The nanobody covered a patch of a SnoaL-like domain protein from Vibrio where the N-terminal helix lay beside a β-strand, with loops at the margin. This surface offered hydrophobic side chains for packing, along with amides and exposed backbone for hydrogen bonding. All structures and binding outcomes described here were computed, and none was measured. Residues are numbered sequentially along each chain, not by an antibody scheme.

Target sequence: MDNQTIALNALQVLLTNPEFDVAEIEQYFAPSYRQTVNGLELGYDEFVAHVAKLKEDTKNRRVAILACAAEGEHVFTHHQVSADKADGDSVKFEILAHFTLFEGKIVRCQELTRMIQGQAQDEDLGSRH

Starting nanobody: QVQLVESGGGLVQPGGSLRLSCAASGFTFSWQFMNWVRQPPGKGLEWVSGISVDGSYKTYADSVEGRFTIIRDNDKKMVYLQMTSLKTEDTAVYYCAREMGYNFDSGSGTAAVEGQGTQVTVSS

Predicted structure:
Amino acid sequence: MDNQTIALNALQVLLTNPEFDVAEIEQYFAPSYRQTVNGLELGYDEFVAHVAKLKEDTKNRRVAILACAAEGEHVFTHHQVSADKADGDSVKFEILAHFTLFEGKIVRCQELTRMIQGQAQDEDLGSRH
Amino acid sequence: QVQLVESGGGLVQPGGSLRLSCAASGFTFSWQFMNWVRQPPGKGLEWVSGISVDGSYKTYADSVEGRFTIIRDNDKKMVYLQMTSLKTEDTAVYYCAREMGYNFDSGSGTAAVEGQGTQVTVSS
């Protein structure tokens, strides 16, 4: 499985599965994983907590891949994530993401995100944990 | 221009089999999580099945699990739905859809229906 496929599967499968399943995180992400979202850094345990919190706070998560490019250990995506909140309102984010892989696992992701639909309290959805 | 063209529907008796096909063009097919959704007579859209970009992850609605199989061929830009043990309640117009993150437990999703669909009618 090439690095582009690993990153796209991780992004789409992880976000769209309604259940929080740590085995999916372990399948795609190395224990050394670090994530940066608009300058806010998360380590592996914080990322796991973030995924759990995201699935607790949202449902019907949808991912649209607008563009993808890969070179060596690097995968770049331009994508959007939409979700519904428990109160019935929807949120949507536009993301530029830079994944770095090592030995078939994601070890780093750096994201720039912009909320394009939602309320002020929703702006931390991409990093809350 | 994005196009999704569904085919393979028809009239079949309960217990029968059909294979639906979806031909995709106008986008990079290998980037997209693909889905089948259906619209039963007089009802809204309901999610049927989804498949990851390389086919390694497949999901099914409870009502079809064990009877339907989703398959994709990235070289041919095709997604398929192999249906067996068909029931009258499977009667619907079937559509393929891209980029829908609809999942089984959330209950309600929004599909961007882009094709004409293909009619499946299961009747004695």
């Amino acid at each position: 499985m090439d690095n582009q496929t690993i990153a796209l599967n991780a992004l789409q499968v992880l976000l769209t599965n309604p259940e929080f399943d740590v085995a999916e995180i372990e399948q795609y992400f190395a224990p050394s994983y670090r994530q940066t979202v608009n300058g806010l850094e998360l380590g592996y345990d914080e990322f796991v907590a973030h995924v759990a919190k995201l699935k607790e706070d949202t449902k019907n998560r949808r991912v649209a891949i607008l563009a993808c490019a890969a070179e060596g250990e690097h995968v770049f995506t331009h994508h959007q994530v939409s979700a519904d909140k428990a109160d019935g309102d929807s949120v949507k984010f536009e993301i530029l993401a830079h994944f770095t892989l090592f030995e078939g696992k994601i070890v780093r992701c750096q994201e720039l995100t912009r909320m394009i639909q939602g309320q002020a309290q929703d702006e931390d959805l991409g990093s809350r944990h | 221009q994005v196009q999704l063209v569904e085919s393979g529907g028809g009239l079949v008796q309960p217990g029968g089999s059909l294979r639906l096909s979806c031909a995709a063009s106008g986008f990079t097919f290998s980037w997209q999580f693909m889905n089948w959704v259906r619209q039963p007579p007089g009802k809204g859209l309901e999610w049927v099945s989804g498949i990851s970009v390389d086919g390694s992850y497949k999901t099914y609605a409870d009502s079809v699990e064990g009877r339907f199989t989703i398959i994709r061929d990235n070289d041919k830009k095709m997604v398929y739905l192999q249906m067996t043990s068909l029931k009258t309640e499977d009667t619907a117009v079937y559509y393929c859809a891209r980029e829908m993150g609809y999942n089984f437990d959330s209950g309600s999703g929004t599909a961007a229906v882009e094709g004409q669909g293909t009619q499946v009618t299961v009747s004695s």

In the starting model, binder W31 lay against target strand residues I65, L66, A67 and C68. Along the same strand, binder Q32 hydrogen-bonded to the I65 backbone and E99 rested on A64. Facing the helix, binder F33, V53, D54 and Y57 met target Q12, L8, T5 and V13, respectively, with hydrogen bonds from D54 to target N9 and from Y57 to target N17. Each trial was built on, and compared with, the best design so far, termed the reference.

In the first trial, evaluation of W31M with F104Y suggested much poorer predicted binding. The tryptophan had spanned four strand residues, whereas binder F104 had no consistent partner. The variant could not be placed reliably on the target, and neither substitution could be blamed individually.

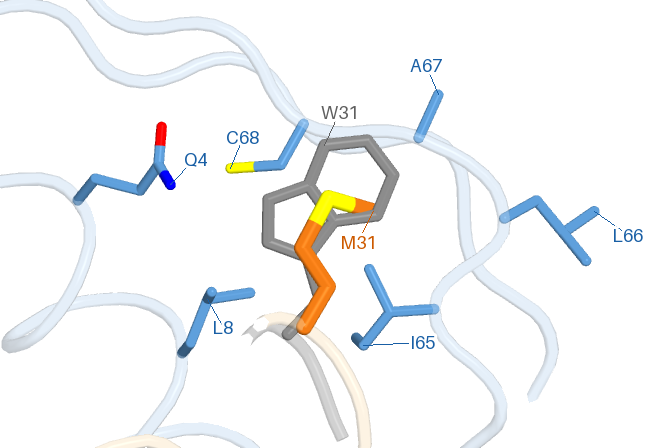
W31M beside target L8 and I65 to C68, with the old side chain in gray, the new in orange and target residues in blue. Only one of the repeated predictions is pictured each time, with dashes for its possible hydrogen bonds; the text follows the consensus of the predictions, so the two can differ.

As modelled, the variant carrying W31D and F33H bound far less tightly than the reference. It replaced the aromatic ring on the strand with a carboxylate and made the ring against target Q12 more polar. Burying such groups can be costly, but no dependable complex emerged to support that explanation.

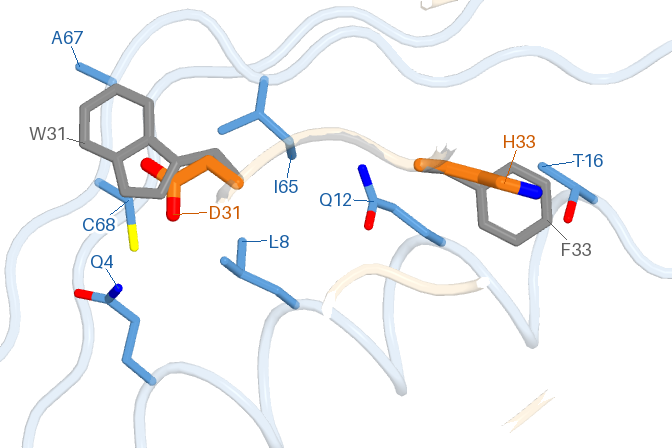
W31D and F33H, overlaid on the reference pose, near target L8, Q12, I65 and A67.

The binder next received W31N and S108T, and the predicted outcome was a decline. A small amide replaced the indole on the strand, while a methyl group was added at a position without regular target contact. The resulting binding mode was uncertain, leaving the cause unresolved.

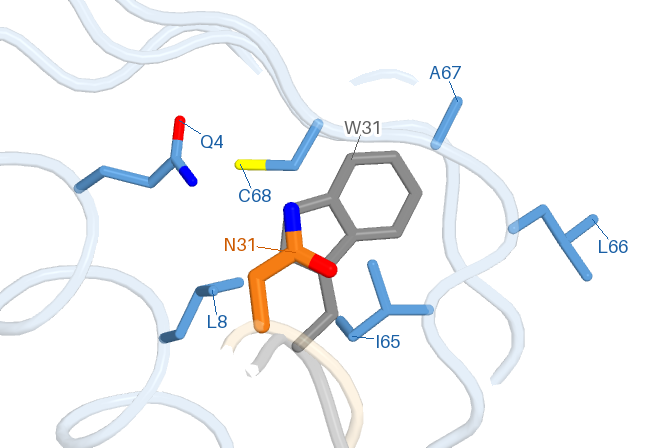
W31N beside target Q4, L8 and I65 to C68.

The binder with Q32L was a far weaker predicted hit than the reference. Glutamine had hydrogen-bonded to the backbone of target I65, which a leucine side chain cannot do, and the variant found no convincing position. This single substitution suggested that the strand needed a polar partner here.

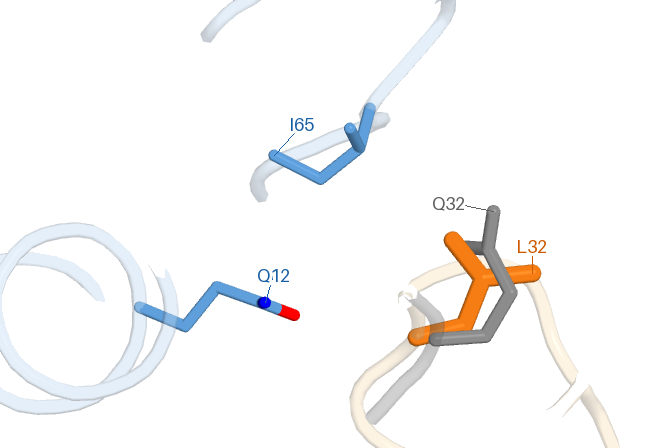
Q32L with target Q12 and I65.

Our model estimated that V53G, Y102T and N103F together greatly diminished binding. Binder V53 had rested on target L8, N103 had grazed target P18 and N60, and Y102 had made no lasting contact. Glycine leaves no side chain to cover L8, a plausible cost, although the variant's placement was unreliable and the three effects were inseparable.

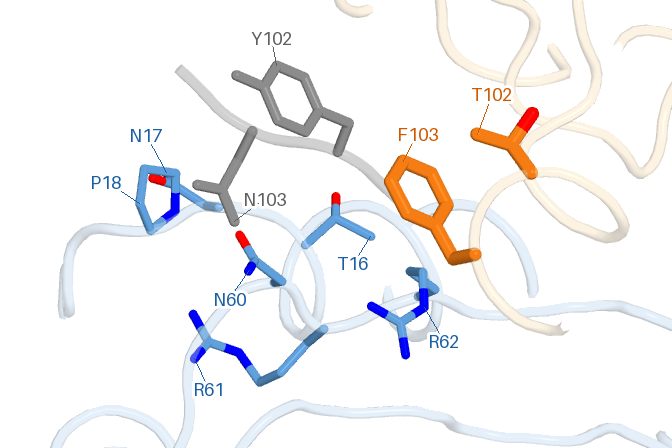
N103F and Y102T, overlaid on the reference pose, near target T16, P18, N60 and R62.

The computed verdict on S108R was sharply reduced binding. The serine had no stable partner on the target, and the long, positively charged replacement gave no well-defined complex. The contacts did not explain the loss.

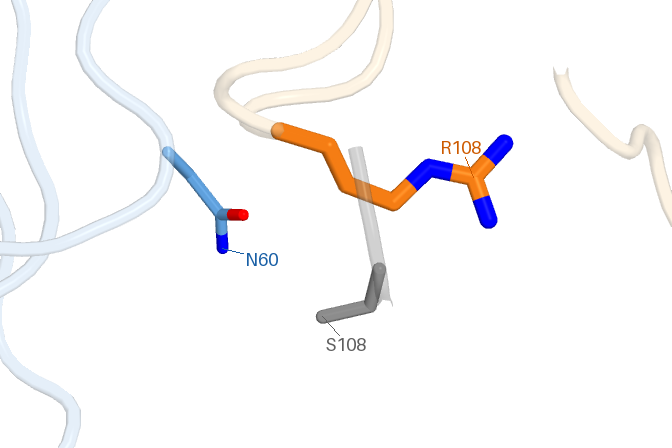
S108R, overlaid on the reference pose, near target N60.

Evaluation of S52A, M100A and Y102V suggested better predicted binding. Unlike the tyrosine, V102 settled against target T16 and P18, where the helix gave way to a loop. Binder A100 newly brushed target R62, while A52 kept the serine's faint contact with N9 but not V13. Elsewhere, binder Q32 gained packing against I65, and F33 gained packing against N9 and a hydrogen bond from its backbone to Q12. The smaller side chains may collectively have allowed closer seating. All three were carried forward.

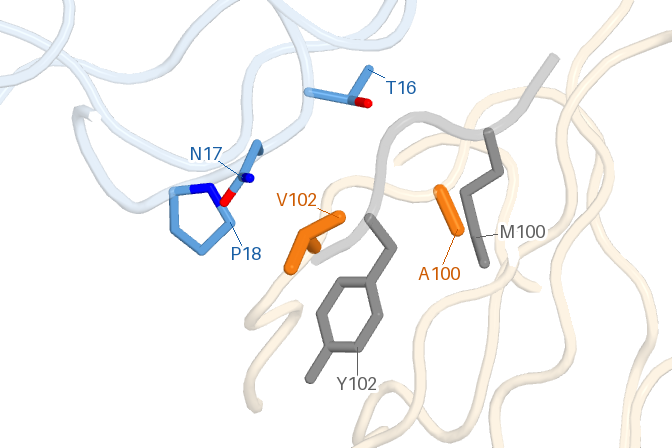
Y102V and M100A with target T16, N17 and P18.

Taken alone, V53A was predicted to make the binder hold far less tightly than this new reference. Valine had contacted target L8 while its backbone hydrogen-bonded to N9; with alanine, no trustworthy arrangement was found. The branched side chain probably helped to anchor this binder loop on the helix.

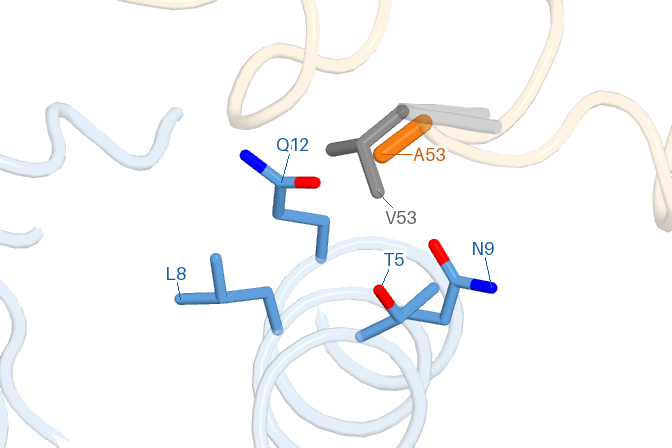
V53A among target T5, L8, N9 and Q12.

Another trial introduced W31M, V53S and S108A, and the computed outcome was a steep decline. In the reference, W31 bridged target L8 and the strand, V53 also met L8, and S108 lightly touched N60 and D84. The variant's contacts could not be established. Given the result with V53A, losing the valine might have been sufficient.

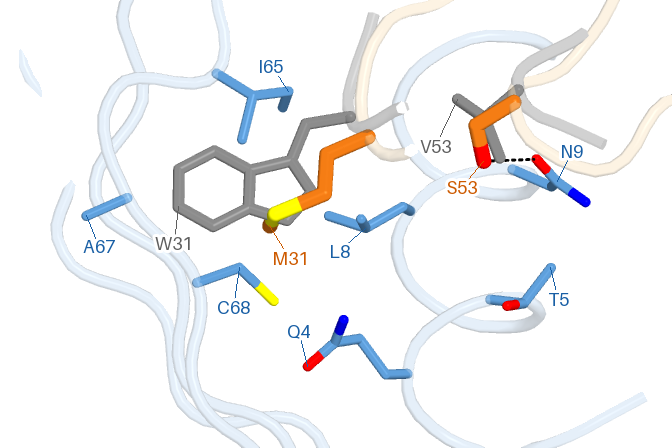
W31M and V53S with target L8, N9, I65 and A67.

The binder with Q32H was predicted to be a hit comparable to the reference. Histidine kept the hydrogen bond to the target I65 backbone, though not the bond to V63 or the packing against A64. The nanobody shifted, bringing its Y57 onto target E24 while V102 left T16 and P18, and N103 left P18. Retained hydrogen bonding may explain why histidine was tolerated where leucine was not. The reference kept Q32.

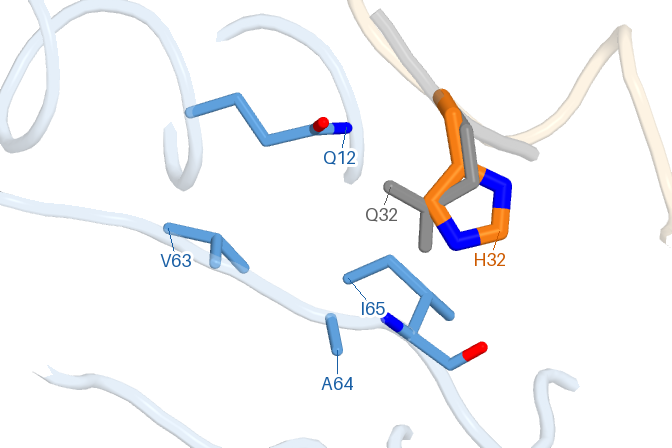
Q32H with target Q12, V63, A64 and I65.

Our model estimated that F104K boosted binding. Phenylalanine had only skimmed target N60, and lysine made no persistent contact. Binder E99 gained packing against target V63, while N103 lost its contact with P18. Lysine may have suited an exposed position better, but the contacts offered no clear explanation. This variant became the reference.

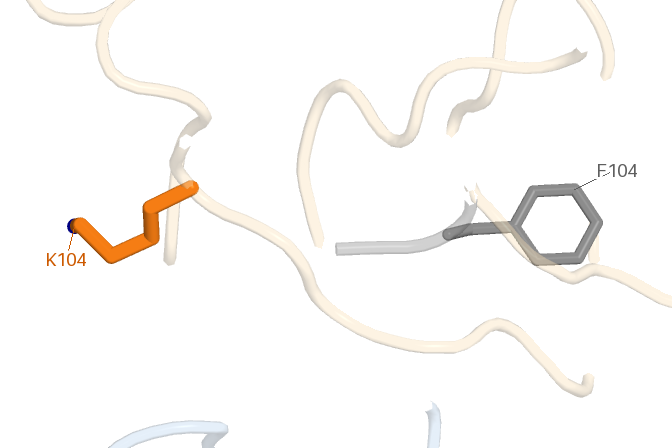
F104K, with the earlier binder overlaid on the variant's pose and no target residue close enough to draw.

The computed verdict on V102Y with G109A was improved binding. The restored tyrosine lay against target P18 without valine's contact to T16, and neither residue at binder position 109 engaged the target consistently. Alanine might have stiffened the binder loop, although its effect was not isolated. Both substitutions were adopted.

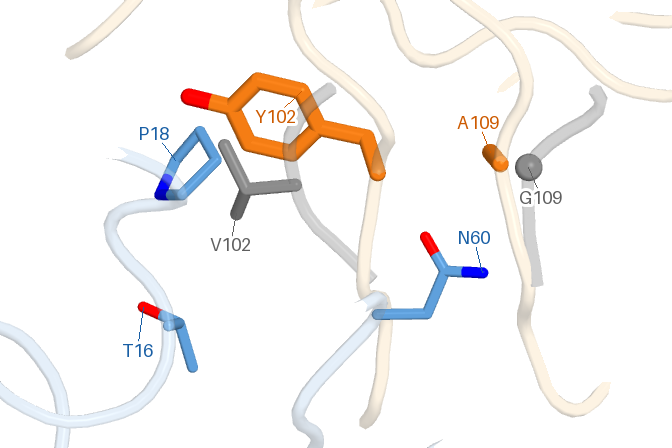
V102Y and G109A with target T16, P18 and N60.

Evaluation of S56I, E99V and K104N suggested much poorer predicted binding. Binder S56 had made glancing contact with target M1 and N9, E99 had lain along V63 and A64, and K104 had by now come to rest on P18 and E19. Shortening the two long side chains may have removed useful packing, but without a reliable complex no single cause could be assigned.

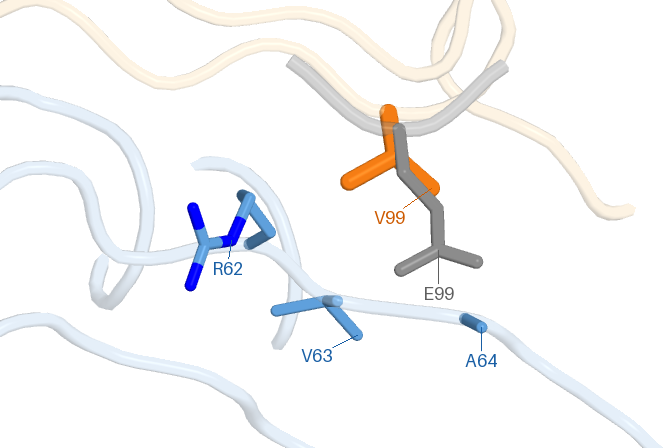
E99V beside target R62, V63 and A64.

On its own, W31A gave a variant expected to bind about as tightly as the reference. Alanine lost the tryptophan's contacts with target L66, A67 and C68, yet still met L8 and I65 and kept the hydrogen bond from its backbone to Q12. The large ring thus appeared dispensable in this background, so the earlier losses involving position 31 could not simply be attributed to reduced size. W31 was retained.

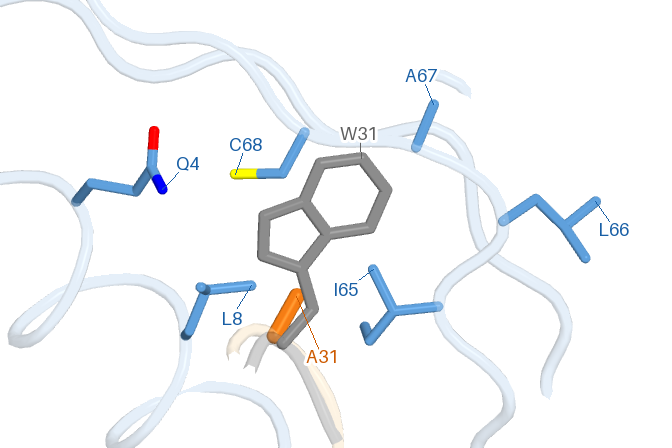
W31A beside target Q4, L8 and I65 to C68.

The substitution Y102R was then made, and predicted binding was essentially unchanged. Arginine leaned on target P18 as tyrosine had, suggesting that either a long chain or a ring could cover the proline. The reference stayed as it was.

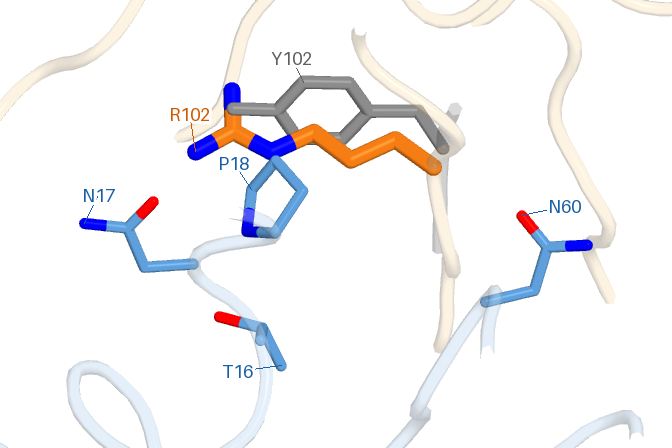
Y102R with target T16, N17, P18 and N60.

The binder with G101R was a far weaker predicted hit than the reference. Glycine had sat just within reach of target N60, R61 and R62, and the variant had no credible placement. Crowding, repulsion from the two target arginines or loss of glycine's backbone freedom could each have contributed.

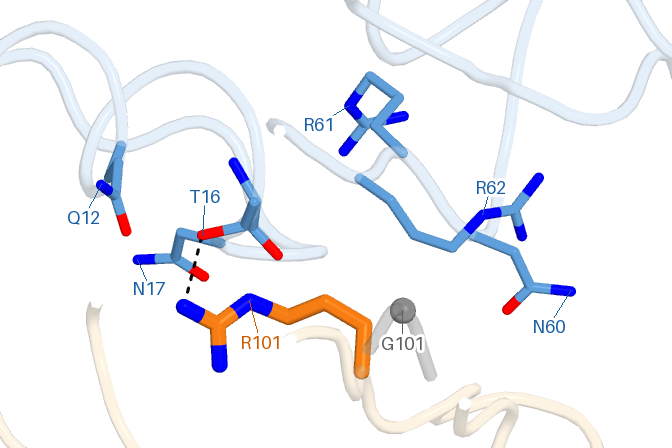
G101R near target Q12, T16, N60, R61 and R62.

The best design overall was the one produced by V102Y and G109A. Because position 102 had returned to tyrosine, it differed from the start by S52A, M100A, F104K and G109A. Its interface was modelled with confidence, and its predicted binding was far better than that of the starting nanobody.

Final sequence: QVQLVESGGGLVQPGGSLRLSCAASGFTFSWQFMNWVRQPPGKGLEWVSGIAVDGSYKTYADSVEGRFTIIRDNDKKMVYLQMTSLKTEDTAVYYCAREAGYNKDSGSATAAVEGQGTQVTVSS

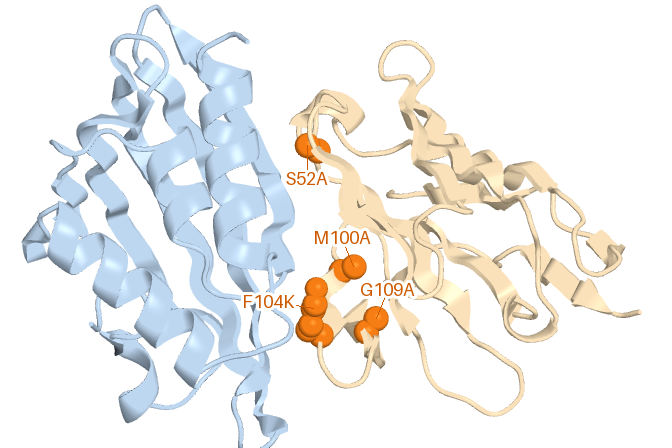
The final complex, with the target in pale blue, the binder in pale orange and side chains differing from the start as orange spheres.

The predictions favored a binder that engaged helix and strand together. On the helix, this meant a branched hydrophobic residue at binder position 53 against target L8, accompanied by aromatic F33 and Y57 and hydrogen-bonding D54, none of those three tested alone. On the strand, position 32 needed a side chain able to bond to the target backbone, whereas position 31 accepted tryptophan or alanine.

In the binder's long loop, the favored design placed E99 along target V63 and A64, K104 on P18 and E19, and T110 against R62 with a hydrogen bond to N60. Tyrosine or arginine served at 102, and alanines at 52, 100 and 109 were favored in combination with other substitutions. The predictions argued against shortening V53, making position 32 nonpolar, or introducing arginine at 101 or 108.